Reading an antibody interface with a Ferroplasma FeS cluster biogenesis protein

The starting design is an antibody Fv that sits across strands and loops of a FeS cluster biogenesis domain-containing protein from Ferroplasma. All structures and outcomes here are computed predictions, so real binding may differ.

Target: MIDFNINSGKIQIQENLKDILSKKILVMRDNEETVSCDGGFCETIHDISIKVKRHCNEPKMYYFINDDIEIAMDEHIFDLLARENILIKKEKYLVVERVKHNPV

Starting design: VH: QVQLVQSGAEVKKPGASVKVSCKASGYDLARYAIHWVRQAPGQGLEWMGYINPLIGQTKYNEKFKGKATMTSDTSASTAYMELSSLRSDDTAVYYCARREPGEVGLYYWGQGTTVTVSS VL: DIVMTQSPSTLSASVGDRVTITCKASQSVEDFFAWYQQKPGKAPKLLISDVSSLQSGVPSRFSGSGSGTEFTLTISSLQPDDFATYFCQQERNNRYTFGQGTKLEIK

In silico complex, binder last:
């Protein structure tokens, strides 16, 4: 596992993704799906969008490096890590899993 | 415009310590790692390590563990490197530098801070 | 650590010459490799990223090639502004090492 420890949470990435992510940036964003309207109430549904890019120079992203790869995330993903861990793995496609973590 | 502006030259005696600052402007320091590189007089470049300023996570070149301490203050947009127990062979120019994400190499450099250690 | 060894250490050349600087790595650095130019009293300037990608504002007379353990920097027609010291650098596994430098001097 490739690990980042950020904001009391952990991002874990399957080791077999190292070659795919080499010299690229794993970009994680809040994917707002703004519509679930029930009974006159509409609410924003948040999910995690991931993309792999060669270049990312977005002023509102956070960039972290470790021995293996570089990742980028928006503020929402950073805040999420206070309460959840993120697992990135490959089945047929890249998959993101969110797991609530126990306080340490 | 991205700029890294470092503190001025320092003259120190052996056994003292020094803290070099690197002030970032034109971007948010919290968002990018800061690298430190040294260059002894007439010599090549040596990578000392990096800090991820938002979370305080550091990686040191083993040669400089125990000698160098990297910190940051994101509210002041400034990264710091402290050298302890200075010796004459710590005399060098010290640079802070930053990557362009996704590209190999250090694109942005501070102007350098000369630290001279002499008795 | 991966040792980067440049050759030659000093190179004397005339304006208009084609010059080549070589950098060898003690083990494969794949393509995690860059070249820098440094003039006296100045910070290093990144010239070439990813073995062969010229940085913005770098003249096309500069080129880089190689892979794995052996890399070259070529200046096709040397200009007065090119007299400087050149460093190679690898960053495999986000551990950075530089070559010892090649000083390019006017003949």
């Amino acid at each position: 596992m490739i690990d980042f420890n950020i904001n009391s949470g952990k991002i874990q990435i399957q080791e077999n993704l190292k070659d795919i992510l080499s010299k690229k940036i794993l970009v994680m964003r809040d994917n707002e799906e703004t519509v679930s309207c029930d009974g006159g109430f509409c609410e924003t549904i948040h999910d995690i969008s991931i993309k792999v890019k060669r270049h990312c120079n977005e002023p509102k992203m956070y960039y972290f490096i470790n021995d293996d790869i570089e990742i980028a995330m928006d503020e929402h993903i950073f805040d999420l890590l206070a309460r959840e861990n993120i697992l990135i793995k490959k089945e047929k496609y890249l998959v993101v899993e969110r797991v609530k973590h126990n306080p340490v | 415009q991205v700029q890294l502006v470092q503190s001025g030259a320092e003259v120190k005696k052996p056994g003292a310590s020094v803290k070099v600052s690197c002030k970032a402007s034109g971007y948010d320091l919290a968002r990018y790692a800061i690298h430190w590189v040294r260059q002894a007089p007439g010599q090549g470049l040596e990578w000392m390590g990096y800090i991820n300023p938002l979370i305080g996570q550091t990686k040191y070149n083993e040669k400089f563990k125990g000698k160098a301490t990297m910190t940051s203050d994101t509210s002041a947009s400034t990264a710091y490197m402290e050298l302890s127990s200075l010796r004459s062979d710590d005399t060098a120019v010290y640079y802070c530098a930053r990557r362009e994400p996704g590209e190999v190499g250090l694109y942005y450099w501070g102007q350098g801070t000369t630290v001279t250690v002499s008795s | 650590d991966i040792v980067m060894t440049q050759s030659p250490s000093t190179l004397s050349a005339s304006v208009g010459d084609r010059v080549t600087i070589t950098c060898k790595a003690s083990q494969s650095v794949e393509d995690f490799f860059a070249w820098y130019q440094q003039k006296p009293g100045k910070a290093p300037k990144l010239l070439i990223s990813d073995v062969s990608s010229l940085q913005s504002g770098v003249p096309s007379r500069f080129s880089g090639s190689g892979s794995g353990t052996e890399f070259t920097l070529t200046i096709s027609s040397l200009q007065p502004d090119d007299f400087a010291t050149y460093f190679c650098q690898q960053e495999r596994n986000n551990r950075y090492t530089f070559g010892q430098g090649t000083k390019l001097e006017i003949k």

Numbering is sequential along each chain. Binder residues carry VH or VL, and unprefixed residues belong to the target.

VH R31 lies against K60, M61 and Y62, hydrogen bonds to the backbone from P59 to M61, and pairs its own backbone with that of Y63. The second VH loop covers a hydrophobic patch around F64, while the third reaches N57, Y63 and E70. VL D31 and VL D50 form salt bridges with K23. Each round is built on the running best and compared with it.

What does VH P101A + VH G102Q do to the starting design? Computed binding goes down sharply. The proline rested on Y63 and the glycine backbone bonded to E70, but the variant cannot be placed reliably. Replacing both a rigid and a flexible residue may reshape the loop.

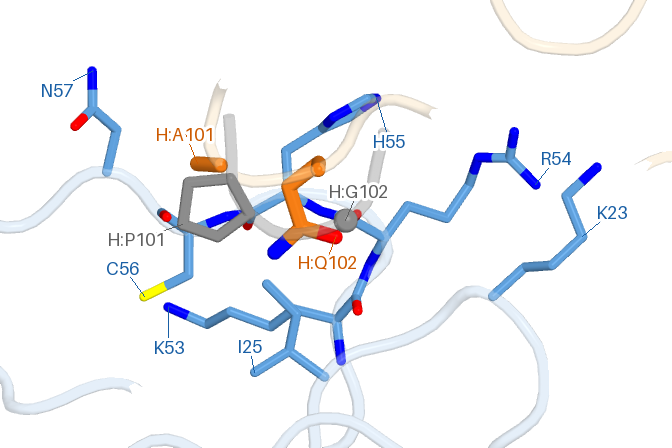
VH P101A + VH G102Q overlaid on the earlier pose near I25 and R54 to N57, with old side chains gray, new ones orange and target residues blue. Only one of the repeated predictions is pictured each time, with dashes for its possible hydrogen bonds; the description keeps to bonds found in a majority of the models.

How does VH R31E + VL D31W fare? It is predicted to destabilize the complex greatly, leaving no dependable pose. Glutamate cannot donate arginine's hydrogen bonds to the target backbone, and tryptophan cannot pair with the charge of K23. Either loss could matter.

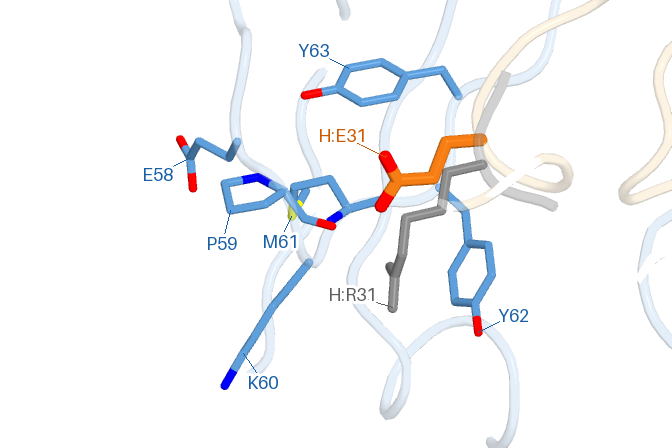
VH R31E overlaid on the earlier pose beside E58 to Y63.

What follows from VH N52F + VL N93G? Predicted binding is improved, and both changes are kept. VH F52 gives up a hydrogen bond to the I65 backbone but still meets F64, plausibly a good partner for an aromatic ring. VL N93 only grazed the target, whereas the glycine backbone bonds to D68. Elsewhere, VH Q57 gains a bond to the N5 backbone and VL F32 reaches D68, while some packing against F64 and I65 is lost.

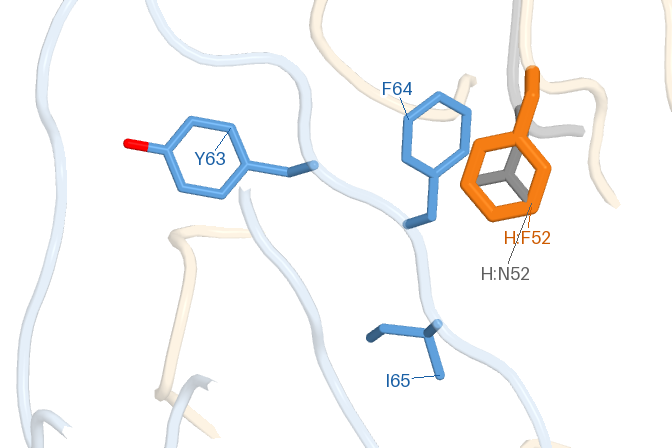
VH N52F beside Y63, F64 and I65.

What happens with VH R31W + VL F32Y? Predicted binding is greatly reduced, and the new contacts are uncertain. Tryptophan may fit poorly where arginine bonded along P59 to M61, though the added hydroxyl at VL 32, near K23 and D68, could also contribute.

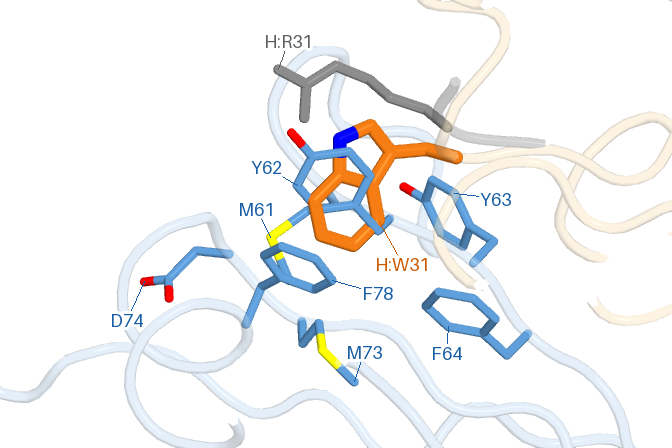
VH R31W overlaid on the earlier pose near M61, Y62, Y63 and F78.

How does VH L54A + VL G93Y compare? Computed binding goes up, making this the running best. Alanine still touches Y62 and F78, so leucine's bulk seems unnecessary, and tyrosine preserves the backbone bond to D68. VH R31 trades some contact with P59 and M61 for a salt bridge to E75, which may contribute to the gain.

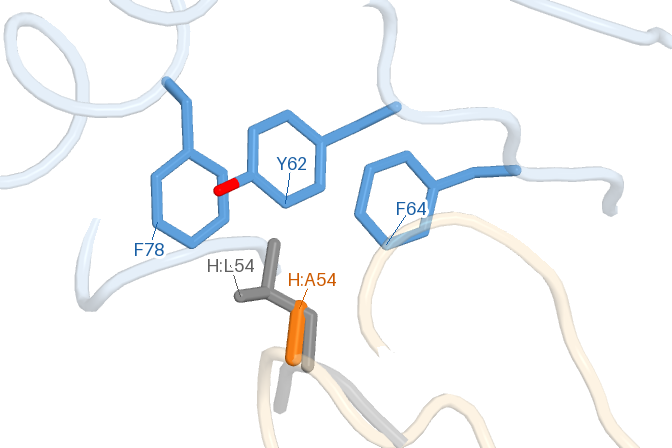
VH L54A beside Y62, F64 and F78.

Where does VH R31W + VL N94R lead? It is expected to reduce affinity severely, and no clear pose emerges. Tryptophan cannot maintain the E75 salt bridge, while the VL change replaces an asparagine fitted against I65 and N66 with a longer, charged residue. Both rounds with VH R31W fare badly, but neither isolates it.

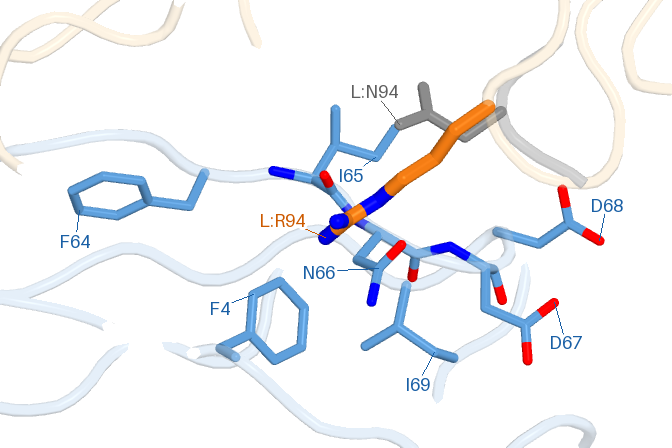
VL N94R overlaid on the earlier pose near F64 to I69.

What about VH R31T + VH A54M? Computed binding drops steeply, with no trustworthy placement. Threonine lacks the reach and charge that arginine uses at K60 and E75. Methionine resembles the leucine previously accommodated beside Y62 and F78, so the threonine is the likelier cause.

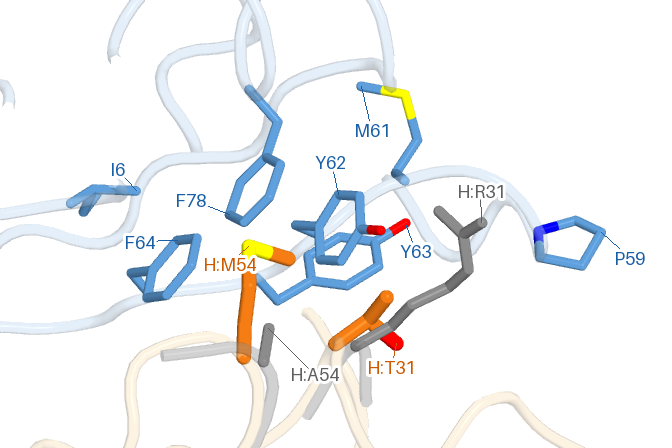
VH R31T + VH A54M overlaid on the earlier pose near M61, Y62, F64 and F78.

What is the effect of VH G102S + VL R92K? The pair is predicted to stabilize the complex and is carried forward. Serine retains the backbone bond to E70. Where VL R92 hardly reached D68, lysine lies against it and forms a salt bridge. That charge pairing is the visible gain, although serine may also steady its loop.

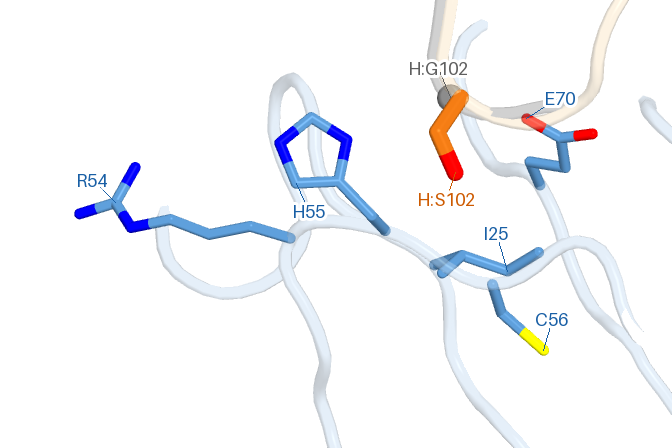
VH G102S near I25, R54, H55, C56 and E70.

How does the complex respond to VH S102R + VL D31G? Predicted binding is much reduced. Arginine keeps the E70 bond and adds contacts with I25 and the R54 backbone. Glycine keeps its backbone bond to K23, but neither it nor VL F32 now packs against that lysine. Loosening the hold on K23 may outweigh the added contacts.

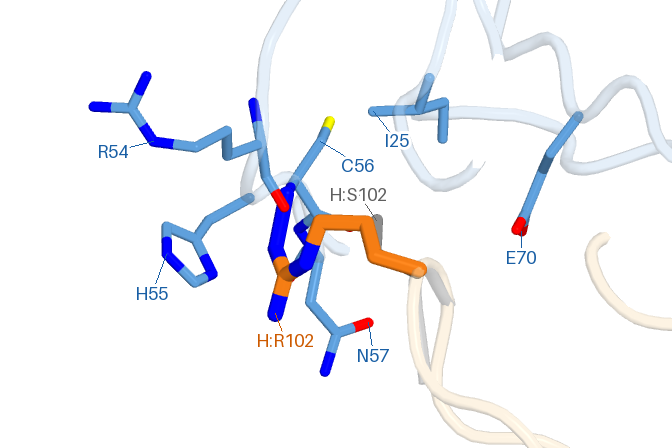
VH S102R near I25, R54 and E70.

What comes of VH Y32H + VH R99S? Computed binding falls a long way. Histidine stays against Y63 but loses tyrosine's hydrogen bond to N57. Serine makes no lasting contact where arginine touched I65 and paired with E70. Both shorter side chains apparently fail to reach their polar partners.

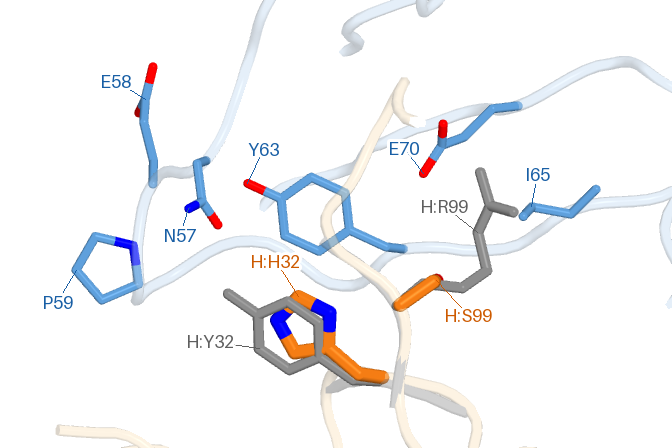
VH Y32H + VH R99S near N57, Y63, I65 and E70.

And VH P101V + VL K92N? This is predicted to destabilize the complex strongly, and its geometry is unresolved. Valine lacks the ring that sat against N57 and Y63, and neutral asparagine cannot form the D68 salt bridge. Loop shape and charge pairing may both suffer.

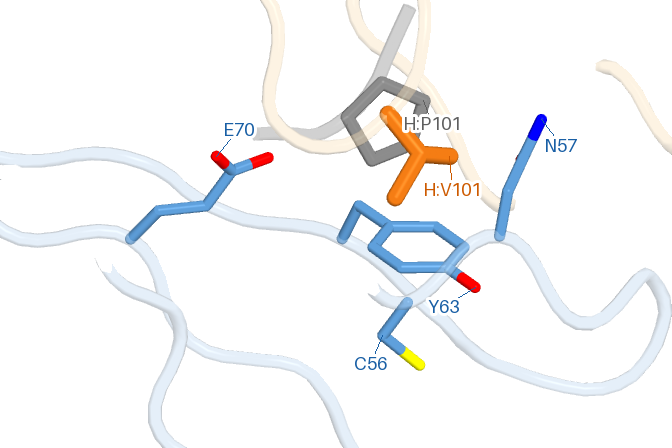
VH P101V overlaid on the earlier pose near C56, N57, Y63 and E70.

Which way does VH F52Y + VH S102G move the prediction? It is expected to reduce affinity greatly. Tyrosine keeps F64 and adds a bond to the I65 backbone, and glycine still bonds to E70. However, the pose shifts, breaking the contacts of VH Y32 with N57, VH I55 with I6 and VH Q57 with N5. Since glycine served in earlier designs, the new hydroxyl is the stronger suspect: one added hydrogen bond may cost others.

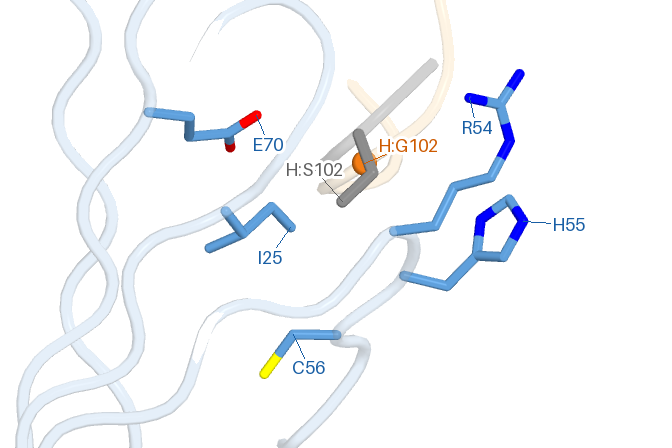
VH S102G near I25, R54, H55, C56 and E70.

What does VH R31K + VH F52W bring? Computed binding goes far down, without a reliable pose to explain it. Lysine keeps the charge but lacks arginine's branched set of hydrogen bond donors for K60 and E75. Tryptophan might also be too large beside F64.

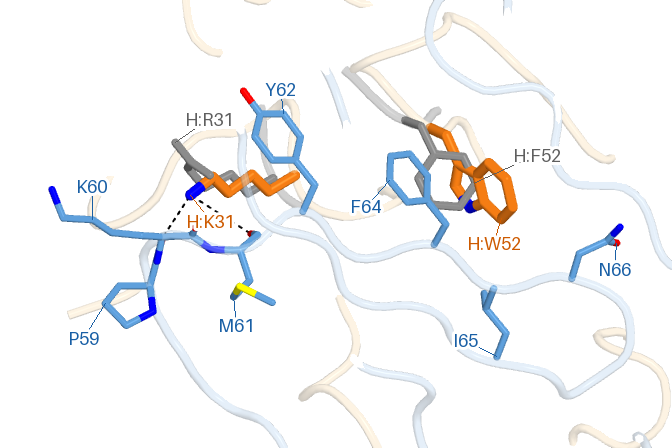
VH R31K + VH F52W near K60, Y62, F64 and I65.

How does VH R99V + VL D50E turn out? Predicted binding is sharply reduced, and the binder's position is uncertain. Valine cannot pair with E70. Glutamate retains the charge suited to K23, though its extra length may disturb that salt bridge.

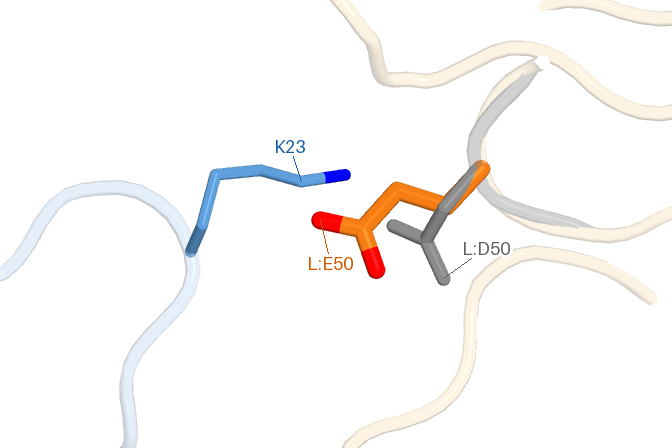
VL D50E overlaid on the earlier pose beside K23.

What should we expect from VH P101K + VH S102Q? A large loss of affinity is predicted, with no settled pose. Two long side chains replace compact ones beside N57, Y63 and E70, and may crowd or distort the loop.

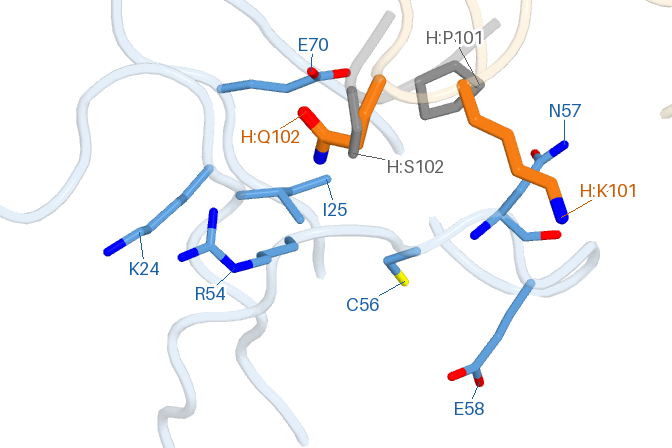
VH P101K + VH S102Q overlaid on the earlier pose near I25, R54, N57 and E70.

What of VH P101S + VL D31G? Computed binding goes down heavily, and no contacts can be assigned with confidence. The proline against Y63 and the aspartate against K23 are both gone. Small, branched and charged replacements for this proline all fare poorly, suggesting that its ring matters, although each comes with another change.

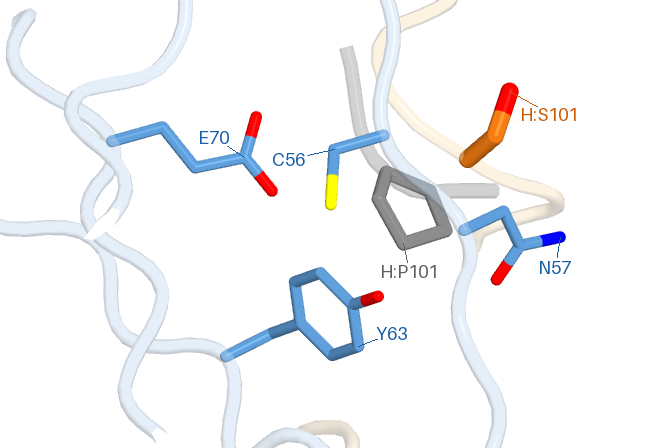
VH P101S overlaid on the earlier pose near C56, N57, Y63 and E70.

How does VH R31Y + VL Y93G perform? Predicted binding is reduced, though less than in the other rounds that replace VH R31. Tyrosine preserves the packing along K60 to Y62 and the backbone pairing with Y63, but loses the K60 hydrogen bond and E75 salt bridge. Glycine still bonds to D68. The VH R99 salt bridge, the VH Q57 bond and VL K92 packing also disappear. A ring seems to replace only part of what arginine supplies.

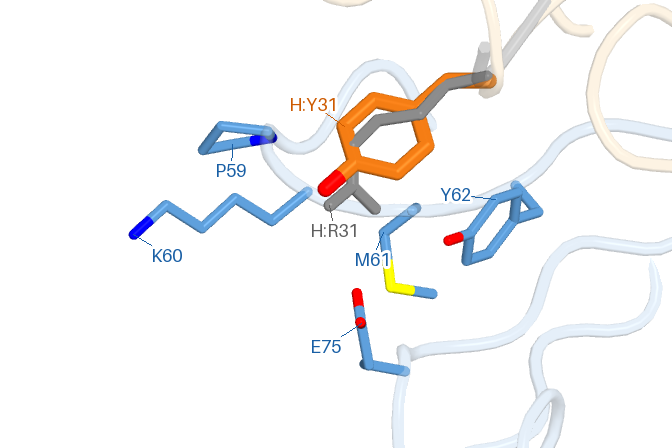
VH R31Y beside P59 to Y62 and E75.

The best design overall comes from the eighth round and carries VH N52F + VH L54A + VH G102S + VL R92K + VL N93Y. Its predicted binding is greatly improved over the start, and its interface is modelled with confidence.

Final design: VH: QVQLVQSGAEVKKPGASVKVSCKASGYDLARYAIHWVRQAPGQGLEWMGYIFPAIGQTKYNEKFKGKATMTSDTSASTAYMELSSLRSDDTAVYYCARREPSEVGLYYWGQGTTVTVSS VL: DIVMTQSPSTLSASVGDRVTITCKASQSVEDFFAWYQQKPGKAPKLLISDVSSLQSGVPSRFSGSGSGTEFTLTISSLQPDDFATYFCQQEKYNRYTFGQGTKLEIK

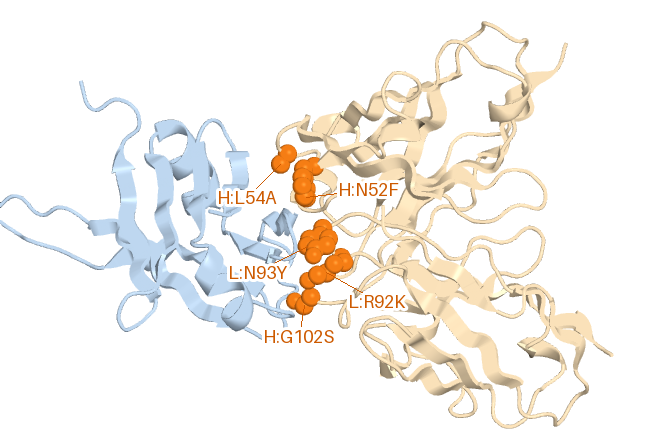
The whole final complex, with the target pale blue, the binder pale orange and side chains that differ from the start as orange spheres.

Because the changes come in pairs, preferences at single positions remain inferences. The predictions favor arginine at VH 31 for K60 to Y63 and E75, arginine at VH 99 for E70, and tyrosine at VH 32 and proline at VH 101 for N57 and Y63. The hydrophobic patch of I6, Y62, F64 and F78 suits phenylalanine at VH 52 and isoleucine at VH 55, with alanine sufficient at VH 54. VH 102 does best with a small residue such as serine.

On the VL side, the predictions favor aspartates at VL 31 and VL 50 and phenylalanine at VL 32 around K23, with lysine at VL 92 and the backbone of VL 93 engaging D68. They argue against replacing the two VH arginines or the proline, enlarging the ring at VH 52, putting long side chains at VH 102, or gaining a contact at the expense of those already in place.